# Reading a nanobody interface on a glutaredoxin-like protein

The target, a glutaredoxin-like protein from Pezizales: MPLPRLPVHLTFFSRASCALCTNARQILAQAWERRPFEYVEIDVMTTPEKKWKDAYEFDVPVIHVVPTIGKEAMGDITEEGKKLMHRFSVDEVTSVLEEVAKLRREK

The starting nanobody (VHH): EVQLVESGGGVVQPGGSLRLSCVASRILSSNAIMAWYRQTPGNQRDWLATILSDLLQVYADSVKGRFTVSRDNAKNTVYLQMNSLRPEDTALYYCRDFRYDYWGQGTLVTVSS

Co-folded model of the target and the binder:
Amino acid sequence: MPLPRLPVHLTFFSRASCALCTNARQILAQAWERRPFEYVEIDVMTTPEKKWKDAYEFDVPVIHVVPTIGKEAMGDITEEGKKLMHRFSVDEVTSVLEEVAKLRREK
Amino acid sequence: EVQLVESGGGVVQPGGSLRLSCVASRILSSNAIMAWYRQTPGNQRDWLATILSDLLQVYADSVKGRFTVSRDNAKNTVYLQMNSLRPEDTALYYCRDFRYDYWGQGTLVTVSS
Repeated sequence: MPLPRLPVHLTFFSRASCALCTNARQILAQAWERRPFEYVEIDVMTTPEKKWKDAYEFDVPVIHVVPTIGKEAMGDITEEGKKLMHRFSVDEVTSVLEEVAKLRREK
Repeated sequence: EVQLVESGGGVVQPGGSLRLSCVASRILSSNAIMAWYRQTPGNQRDWLATILSDLLQVYADSVKGRFTVSRDNAKNTVYLQMNSLRPEDTALYYCRDFRYDYWGQGTLVTVSS
């Protein structure tokens, strides 16, 4: 298998009836094909965690990219994480994924 | 620990169709990432398809347009619909939970005239 998984976790915040979110999924599919990564999608309007609706109801699509550090809570951004909002390209997503992946190697 | 059981393999003619199933031993979250792989003797397992969410699936180029991955959360099952099968699709097919390194036993698909 020539596609090793990056040690990063990507959370995608979306909502229904969101054209930008539909476009973002296509971009995330292309990024995942280049290098697999952990992925969770949260619909901010239906999630039991009200904080995501409060934060992103009018700002989706949003991605948070954090280093993988076990099976900790999904969606939260850390000091080491990165965020992209609204419109982003496959190259921008790939660059953020690689940048965050490097951070887990530093002491 | 999750056990995965594949089924639905068999012998089909070229151009035929099969639907593979992967049943998990316990309930998978709607956010579980499930993938399908295949293996021929003497080779590594080849990735085929991943369901990242109900709205996002990705495919290897060799199967795009022919294979579809889907999921029925109520049945705790992931499917691989295989259409327009070719002799080179002959392999042992596995499902995998992407977050954990759990694999099923595999189900054999033979495409032969």

The target site spans helical residues Arg25, Ala29, Trp32 and Glu33, a strand from Glu38 to Glu41, and loop residues Met1, Arg5, Pro36 and Phe37. Numbering is sequential along each chain, not by an antibody scheme.

All structures and binding effects here are computed, not measured at the bench. Each variant is compared with its parent, the best design up to that point, and every mutation is in the nanobody.

## The surroundings of target Trp32

Q: Phe98, in CDR3, lies against the target's Arg5, Trp32, Pro36, Phe37 and Glu38, and its backbone hydrogen-bonds to Arg5. What happens with alanine in place of Phe98?

A: The variant severely underperforms in silico, and no reliable binding mode emerges. A methyl group probably leaves empty the space that the ring fills.

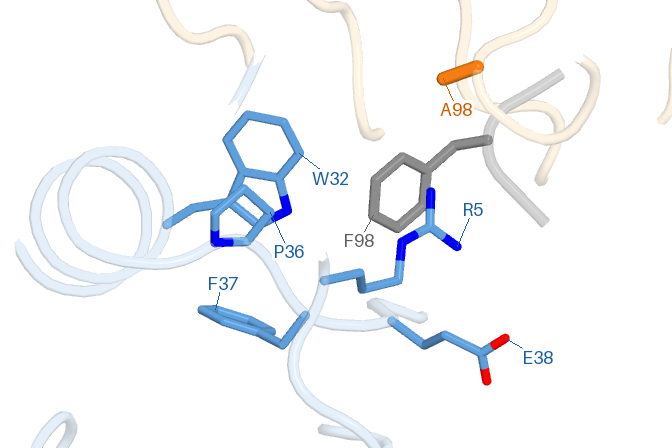
Alanine in place of Phe98 beside Arg5, Trp32, Pro36, Phe37 and Glu38, with the old side chain gray, the new one orange and target residues blue. Each close-up shows one of several predicted models, with close polar atoms joined by dashes; the text goes by what most predictions agree on, which may be fewer bonds.

Q: Thr50, in CDR2, rests against target Trp32. How does leucine in place of Thr50 fare?

A: It is predicted to diminish binding sharply, leaving the nanobody's placement uncertain. Leucine is more hydrophobic but also longer, and may not fit beside the indole ring.

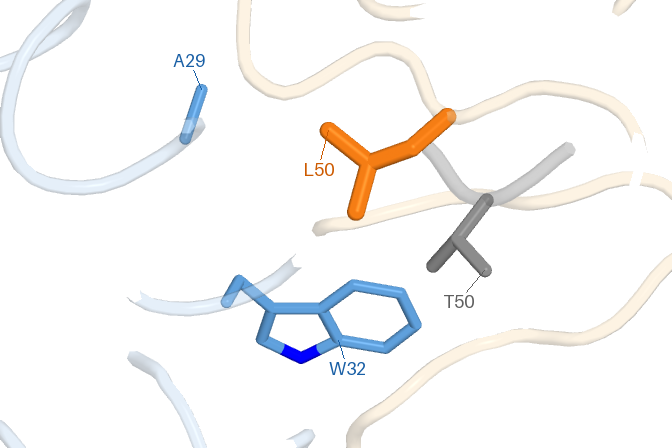
Leucine in place of Thr50, with target Ala29 and Trp32.

Q: Val58, in CDR2, meets the target helix at Ala29, Trp32 and Glu33. What does histidine in place of Val58 do?

A: The mutation is predicted to destabilize the complex greatly, and the model offers no dependable arrangement. A polar ring may be too bulky so close to the helix.

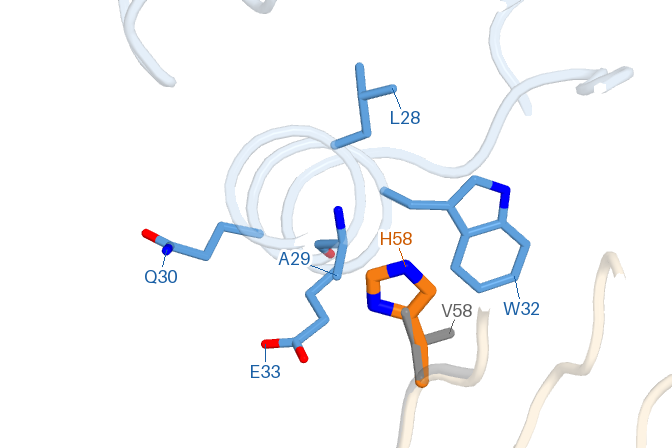
Histidine in place of Val58, overlaid on the parent's pose near target Ala29, Trp32 and Glu33.

Q: What about phenylalanine in place of Val58, facing those same helix residues?

A: This variant also falls far below the parent in silico, without a trustworthy pose. Since polar and nonpolar rings both fare badly, shape seems a likelier problem than polarity.

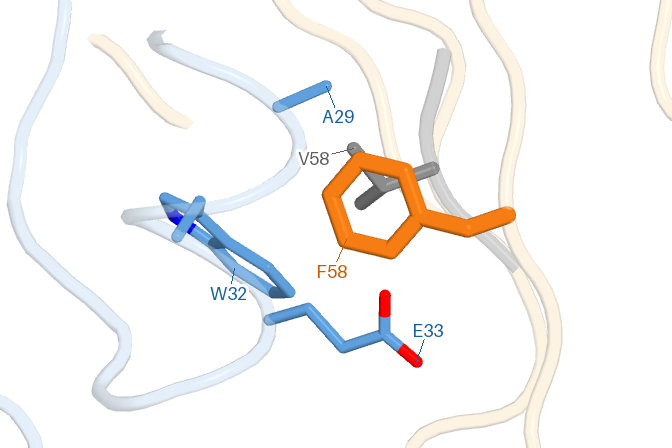
Phenylalanine in place of Val58, with target Ala29, Trp32 and Glu33.

Q: Thr50 touches target Trp32, and Tyr100 touches target Lys71. What follows from asparagine in place of Thr50 together with tryptophan in place of Tyr100?

A: The pair is predicted to diminish binding heavily, and the docking becomes uncertain. Asparagine lacks threonine's methyl group and tryptophan adds bulk, but their effects cannot be separated.

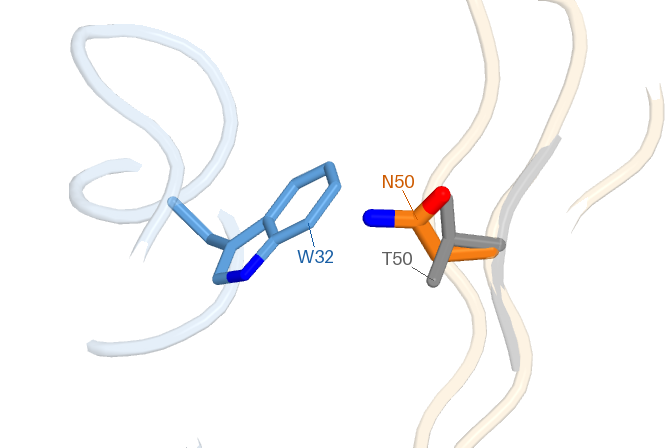
Asparagine in place of Thr50, overlaid on the parent's pose beside target Trp32.

## The target's strand and helix

Q: The nanobody's Ile33 lies against target Glu38 and Tyr39, while its Ser53 hydrogen-bonds to target Glu41. How do methionine in place of Ile33 and tyrosine in place of Ser53 perform together?

A: They underperform by a wide margin in silico, with no convincing binding mode. Tyrosine may push its hydroxyl past Glu41, or flexible methionine may fit the strand less snugly.

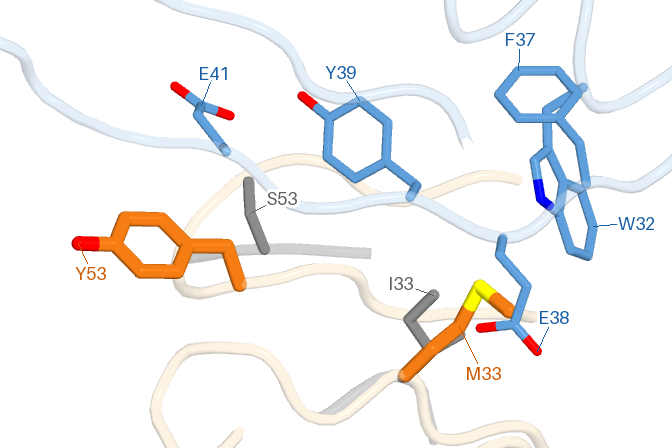
Methionine in place of Ile33 and tyrosine in place of Ser53, overlaid on the parent's pose near target Glu38, Tyr39 and Glu41.

Q: Phe98 nestles among the target's Arg5, Trp32, Pro36, Phe37 and Glu38. What is the effect of glutamine in place of Phe98?

A: Glutamine is predicted to diminish binding. It only grazes Arg5 and Trp32; elsewhere, Leu56 loses target Arg25 and Tyr100 loses target Lys71. A flexible amide apparently cannot replace a broad aromatic face.

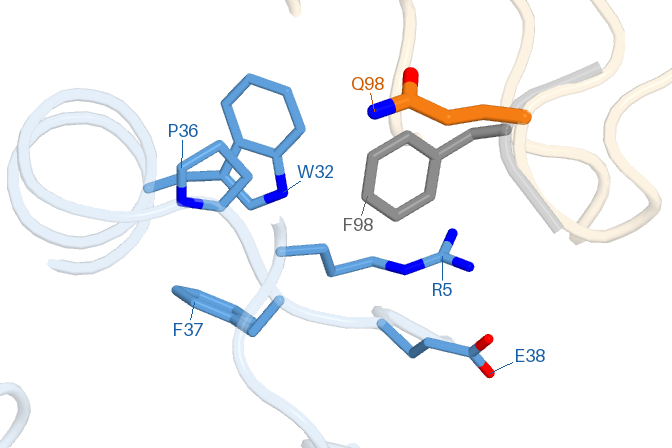
Glutamine in place of Phe98, with target Arg5, Trp32, Pro36, Phe37 and Glu38.

Q: Leu56 contacts target Arg25, Ala29 and Tyr39, and Val58 contacts target Ala29, Trp32 and Glu33. What comes of arginine in place of Leu56 plus alanine in place of Val58?

A: The combination is predicted to destabilize the complex severely, and no credible pose remains. Arginine could repel Arg25, while alanine gives up nonpolar surface; either might be responsible.

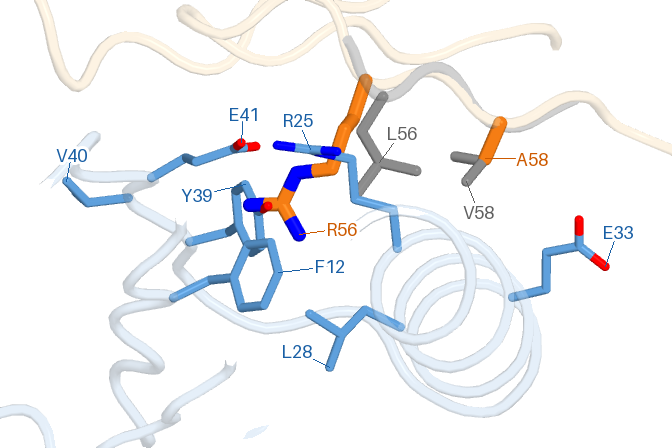
Arginine in place of Leu56 and alanine in place of Val58, overlaid on the parent's pose near target Arg25, Glu33 and Tyr39.

## CDR3 and the end of CDR2

Q: Arg99 lies along target Glu38 and forms a salt bridge with it. How does tyrosine in place of Arg99 compare?

A: It outperforms the parent in silico and becomes the new parent. Tyr99 still leans on Glu38, but the salt bridge is gone, as are the contacts of nanobody Ile33 with Glu38 and of Tyr100 with target Lys71. These losses do not explain the gain, though they suggest the bridge is dispensable.

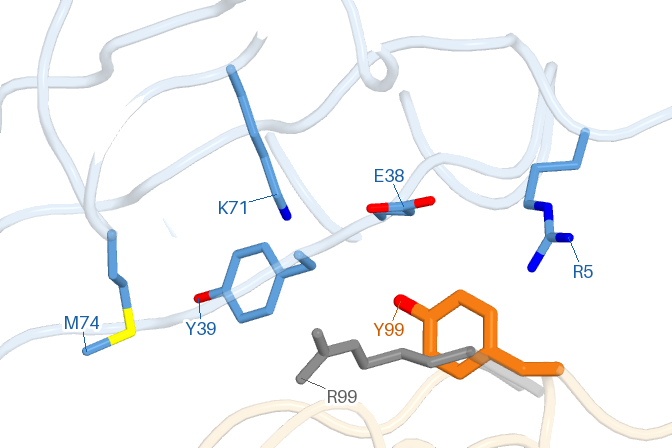
Tyrosine in place of Arg99, with target Arg5, Glu38, Tyr39 and Lys71.

Q: In this parent, Phe98 touches target Arg5, Trp32, Pro36 and Phe37. What does tryptophan in place of Phe98 bring?

A: Predicted binding is essentially unchanged, so Phe98 stays. Trp98 keeps those contacts, reaches Glu38 and makes a backbone hydrogen bond to Arg5. However, the nanobody's Arg96 now sits near Arg5, and repulsion between them may offset any benefit.

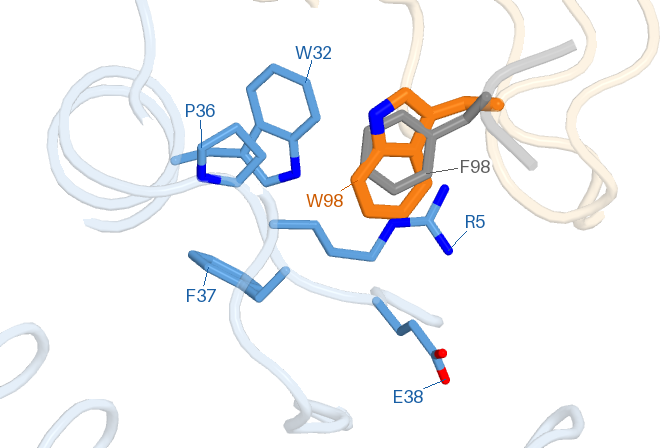
Tryptophan in place of Phe98, with target Arg5, Trp32, Pro36, Phe37 and Glu38.

Q: Val58 still sits against target Ala29, Trp32 and Glu33. What happens with proline in place of Val58?

A: A steep drop in binding is predicted, with no well-defined placement. Proline is close to valine in size, but it restricts the backbone and lacks an amide hydrogen, which could distort this stretch of CDR2.

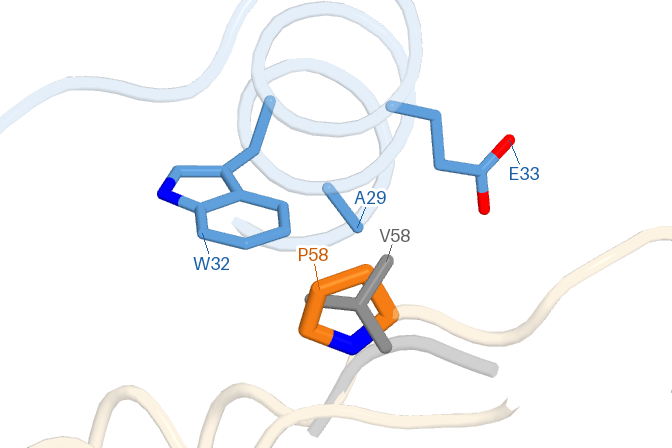
Proline in place of Val58, with target Ala29, Trp32 and Glu33.

Q: Neighboring Tyr59 just brushes target Glu33. How does lysine in place of Tyr59 fare?

A: Lysine is predicted to boost binding and is carried forward. It too only skims Glu33, and framework Trp47 loses its contact with target Trp32. Long-range attraction to Glu33 is conceivable, but the contacts offer no clear explanation.

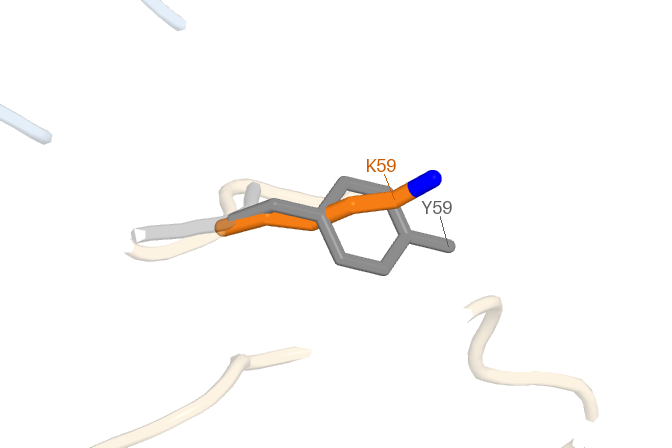
Lysine in place of Tyr59, with no target residue close enough to be drawn.

## Around target Glu41 and Arg25

Q: Ser53 hydrogen-bonds to target Glu41. What does arginine in place of Ser53 do?

A: The variant badly underperforms in silico, and its position on the target is unresolved. Although the charges are complementary, arginine is probably too long for a gap that serine spans.

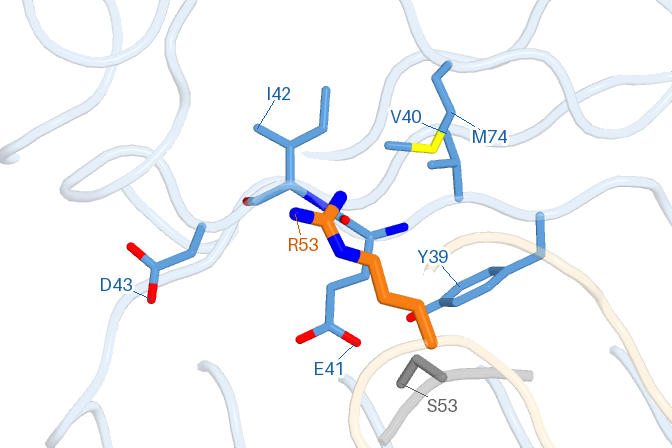
Arginine in place of Ser53, overlaid on the parent's pose near target Tyr39, Val40, Glu41 and Asp43.

Q: Ser53 bonds to target Glu41, and Tyr99 now touches target Glu38, Gly70, Lys71 and Glu72. What results from aspartate in place of Ser53 with leucine in place of Tyr99?

A: Together they are predicted to destabilize the complex drastically, leaving no reliable pose. Aspartate would confront Glu41 with a like charge, and leucine may cover less surface than tyrosine. Neither is tested alone.

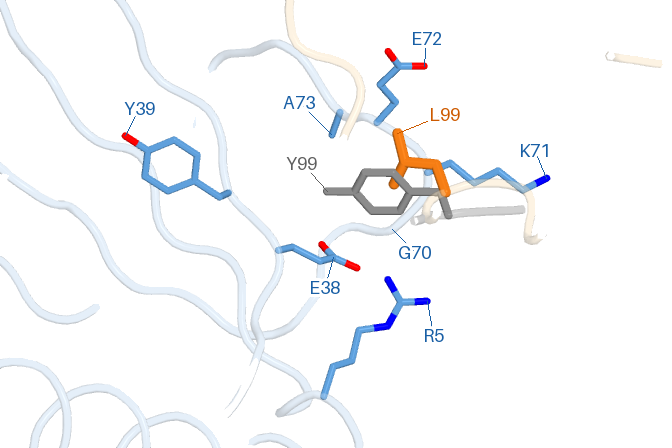
Leucine in place of Tyr99, overlaid on the parent's pose near target Glu38, Gly70, Lys71 and Glu72.

Q: Leu55 rests on target Arg25. What is the effect of valine in place of Leu55?

A: Valine is predicted to diminish binding. The contact with Arg25 persists, but the shorter side chain may cover less of the arginine's nonpolar stem.

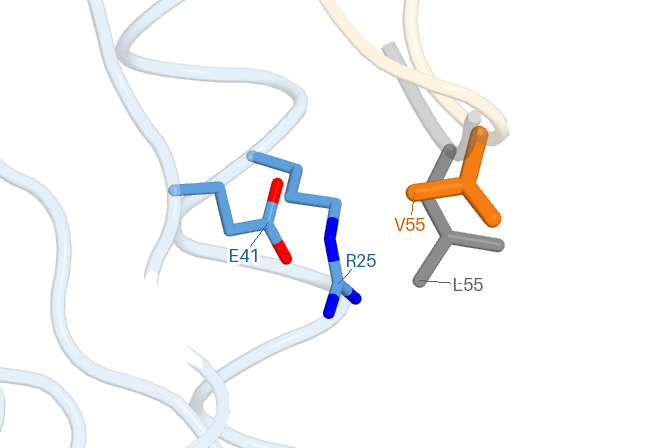
Valine in place of Leu55, with target Arg25 and Glu41.

## CDR1 and CDR3

Q: The nanobody's Ser29, in CDR1, hydrogen-bonds to target Glu72 in this parent. How does tyrosine in place of Ser29 perform?

A: It underperforms markedly in silico. Tyr29 finds no consistent partner, and nearby Asn31 loses its contact with target Val40, suggesting that the large ring shifts CDR1.

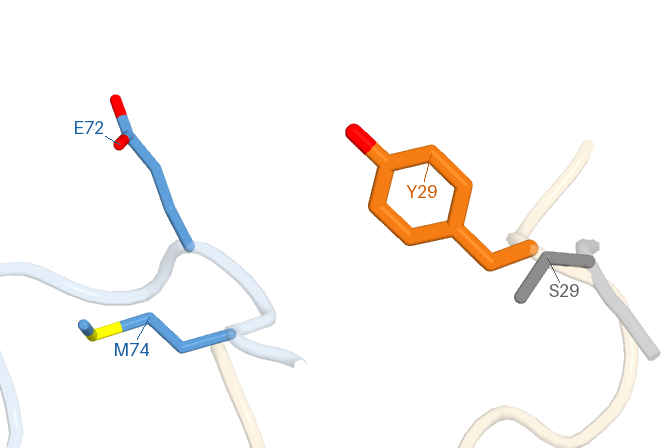
Tyrosine in place of Ser29, with target Glu72 and Met74.

Q: Phe98 contacts target Arg5, Trp32, Pro36, Phe37 and Glu38, and Tyr99 contacts target Glu38 and Gly70 through Glu72. What about tryptophan in place of Phe98 with lysine in place of Tyr99?

A: The pair is predicted to stabilize the complex, and this variant becomes the parent. Trp98 retains the ring contacts, both new residues form backbone hydrogen bonds to Arg5, and Lys99 makes a salt bridge with Glu38. The nanobody's Asp101 pairs with Arg5, perhaps countering the approach of Arg96, and Trp47 regains target Trp32. Tryptophan alone is neutral in an earlier parent, so the gain probably comes from lysine or the combination.

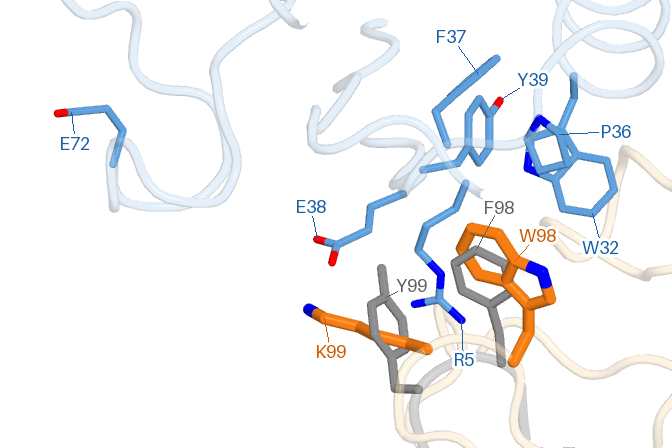
Tryptophan in place of Phe98 and lysine in place of Tyr99, with target Arg5, Trp32, Pro36, Phe37 and Glu38.

Q: Trp98 lies among target Arg5, Trp32, Pro36, Phe37 and Glu38, with a backbone hydrogen bond to Arg5. What does aspartate in place of Trp98 do?

A: Aspartate is predicted to diminish binding greatly. It forms a salt bridge with Arg5, and Arg96 no longer sits near that residue, but the ring contacts vanish, as does Lys99's backbone hydrogen bond. Trp47 trades target Trp32 for Met1. An ion pair seems poor compensation for aromatic packing.

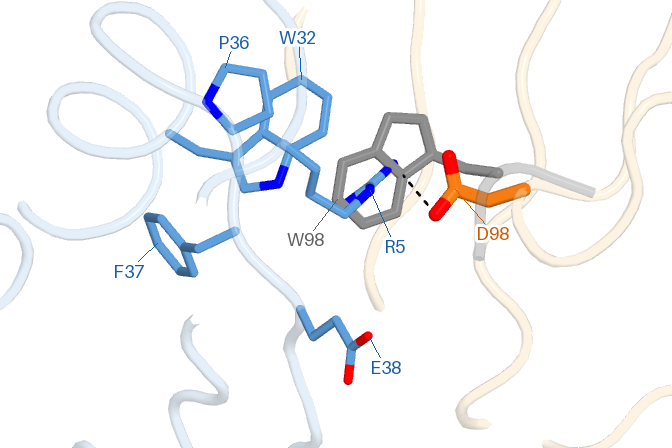
Aspartate in place of Trp98, with target Arg5, Trp32, Pro36, Phe37 and Glu38.

## The whole interface

The best design overall has lysine in place of Tyr59, tryptophan in place of Phe98 and lysine in place of Arg99. It far outperforms the starting nanobody in silico, with a confidently modelled interface.

Its sequence: EVQLVESGGGVVQPGGSLRLSCVASRILSSNAIMAWYRQTPGNQRDWLATILSDLLQVKADSVKGRFTVSRDNAKNTVYLQMNSLRPEDTALYYCRDWKYDYWGQGTLVTVSS

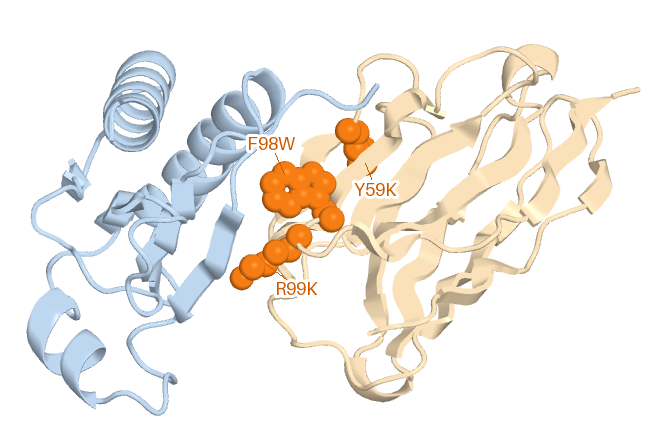
The final complex, with the target pale blue, the nanobody pale orange and side chains that differ from the start as orange spheres.

The predictions favor a large aromatic at nanobody position 98, set among target Arg5, Trp32, Pro36, Phe37 and Glu38, over a small, polar or acidic residue. Beside Glu38, position 99 does well with tyrosine, or with lysine alongside Trp98. Lysine is also preferred to tyrosine at 59, for unclear reasons.

Against the target helix, the predictions favor keeping the nanobody's compact Thr50 and Val58, its Leu55 and, on less direct evidence, its Leu56. Small hydroxyl side chains appear to suit nanobody positions 53 and 29, facing target Glu41 and, in one parent, Glu72. The predictions argue against leucine at 50, rings or proline at 58, valine at 55, bulk at 29 or 53, and choosing a residue for its charge when its shape does not fit.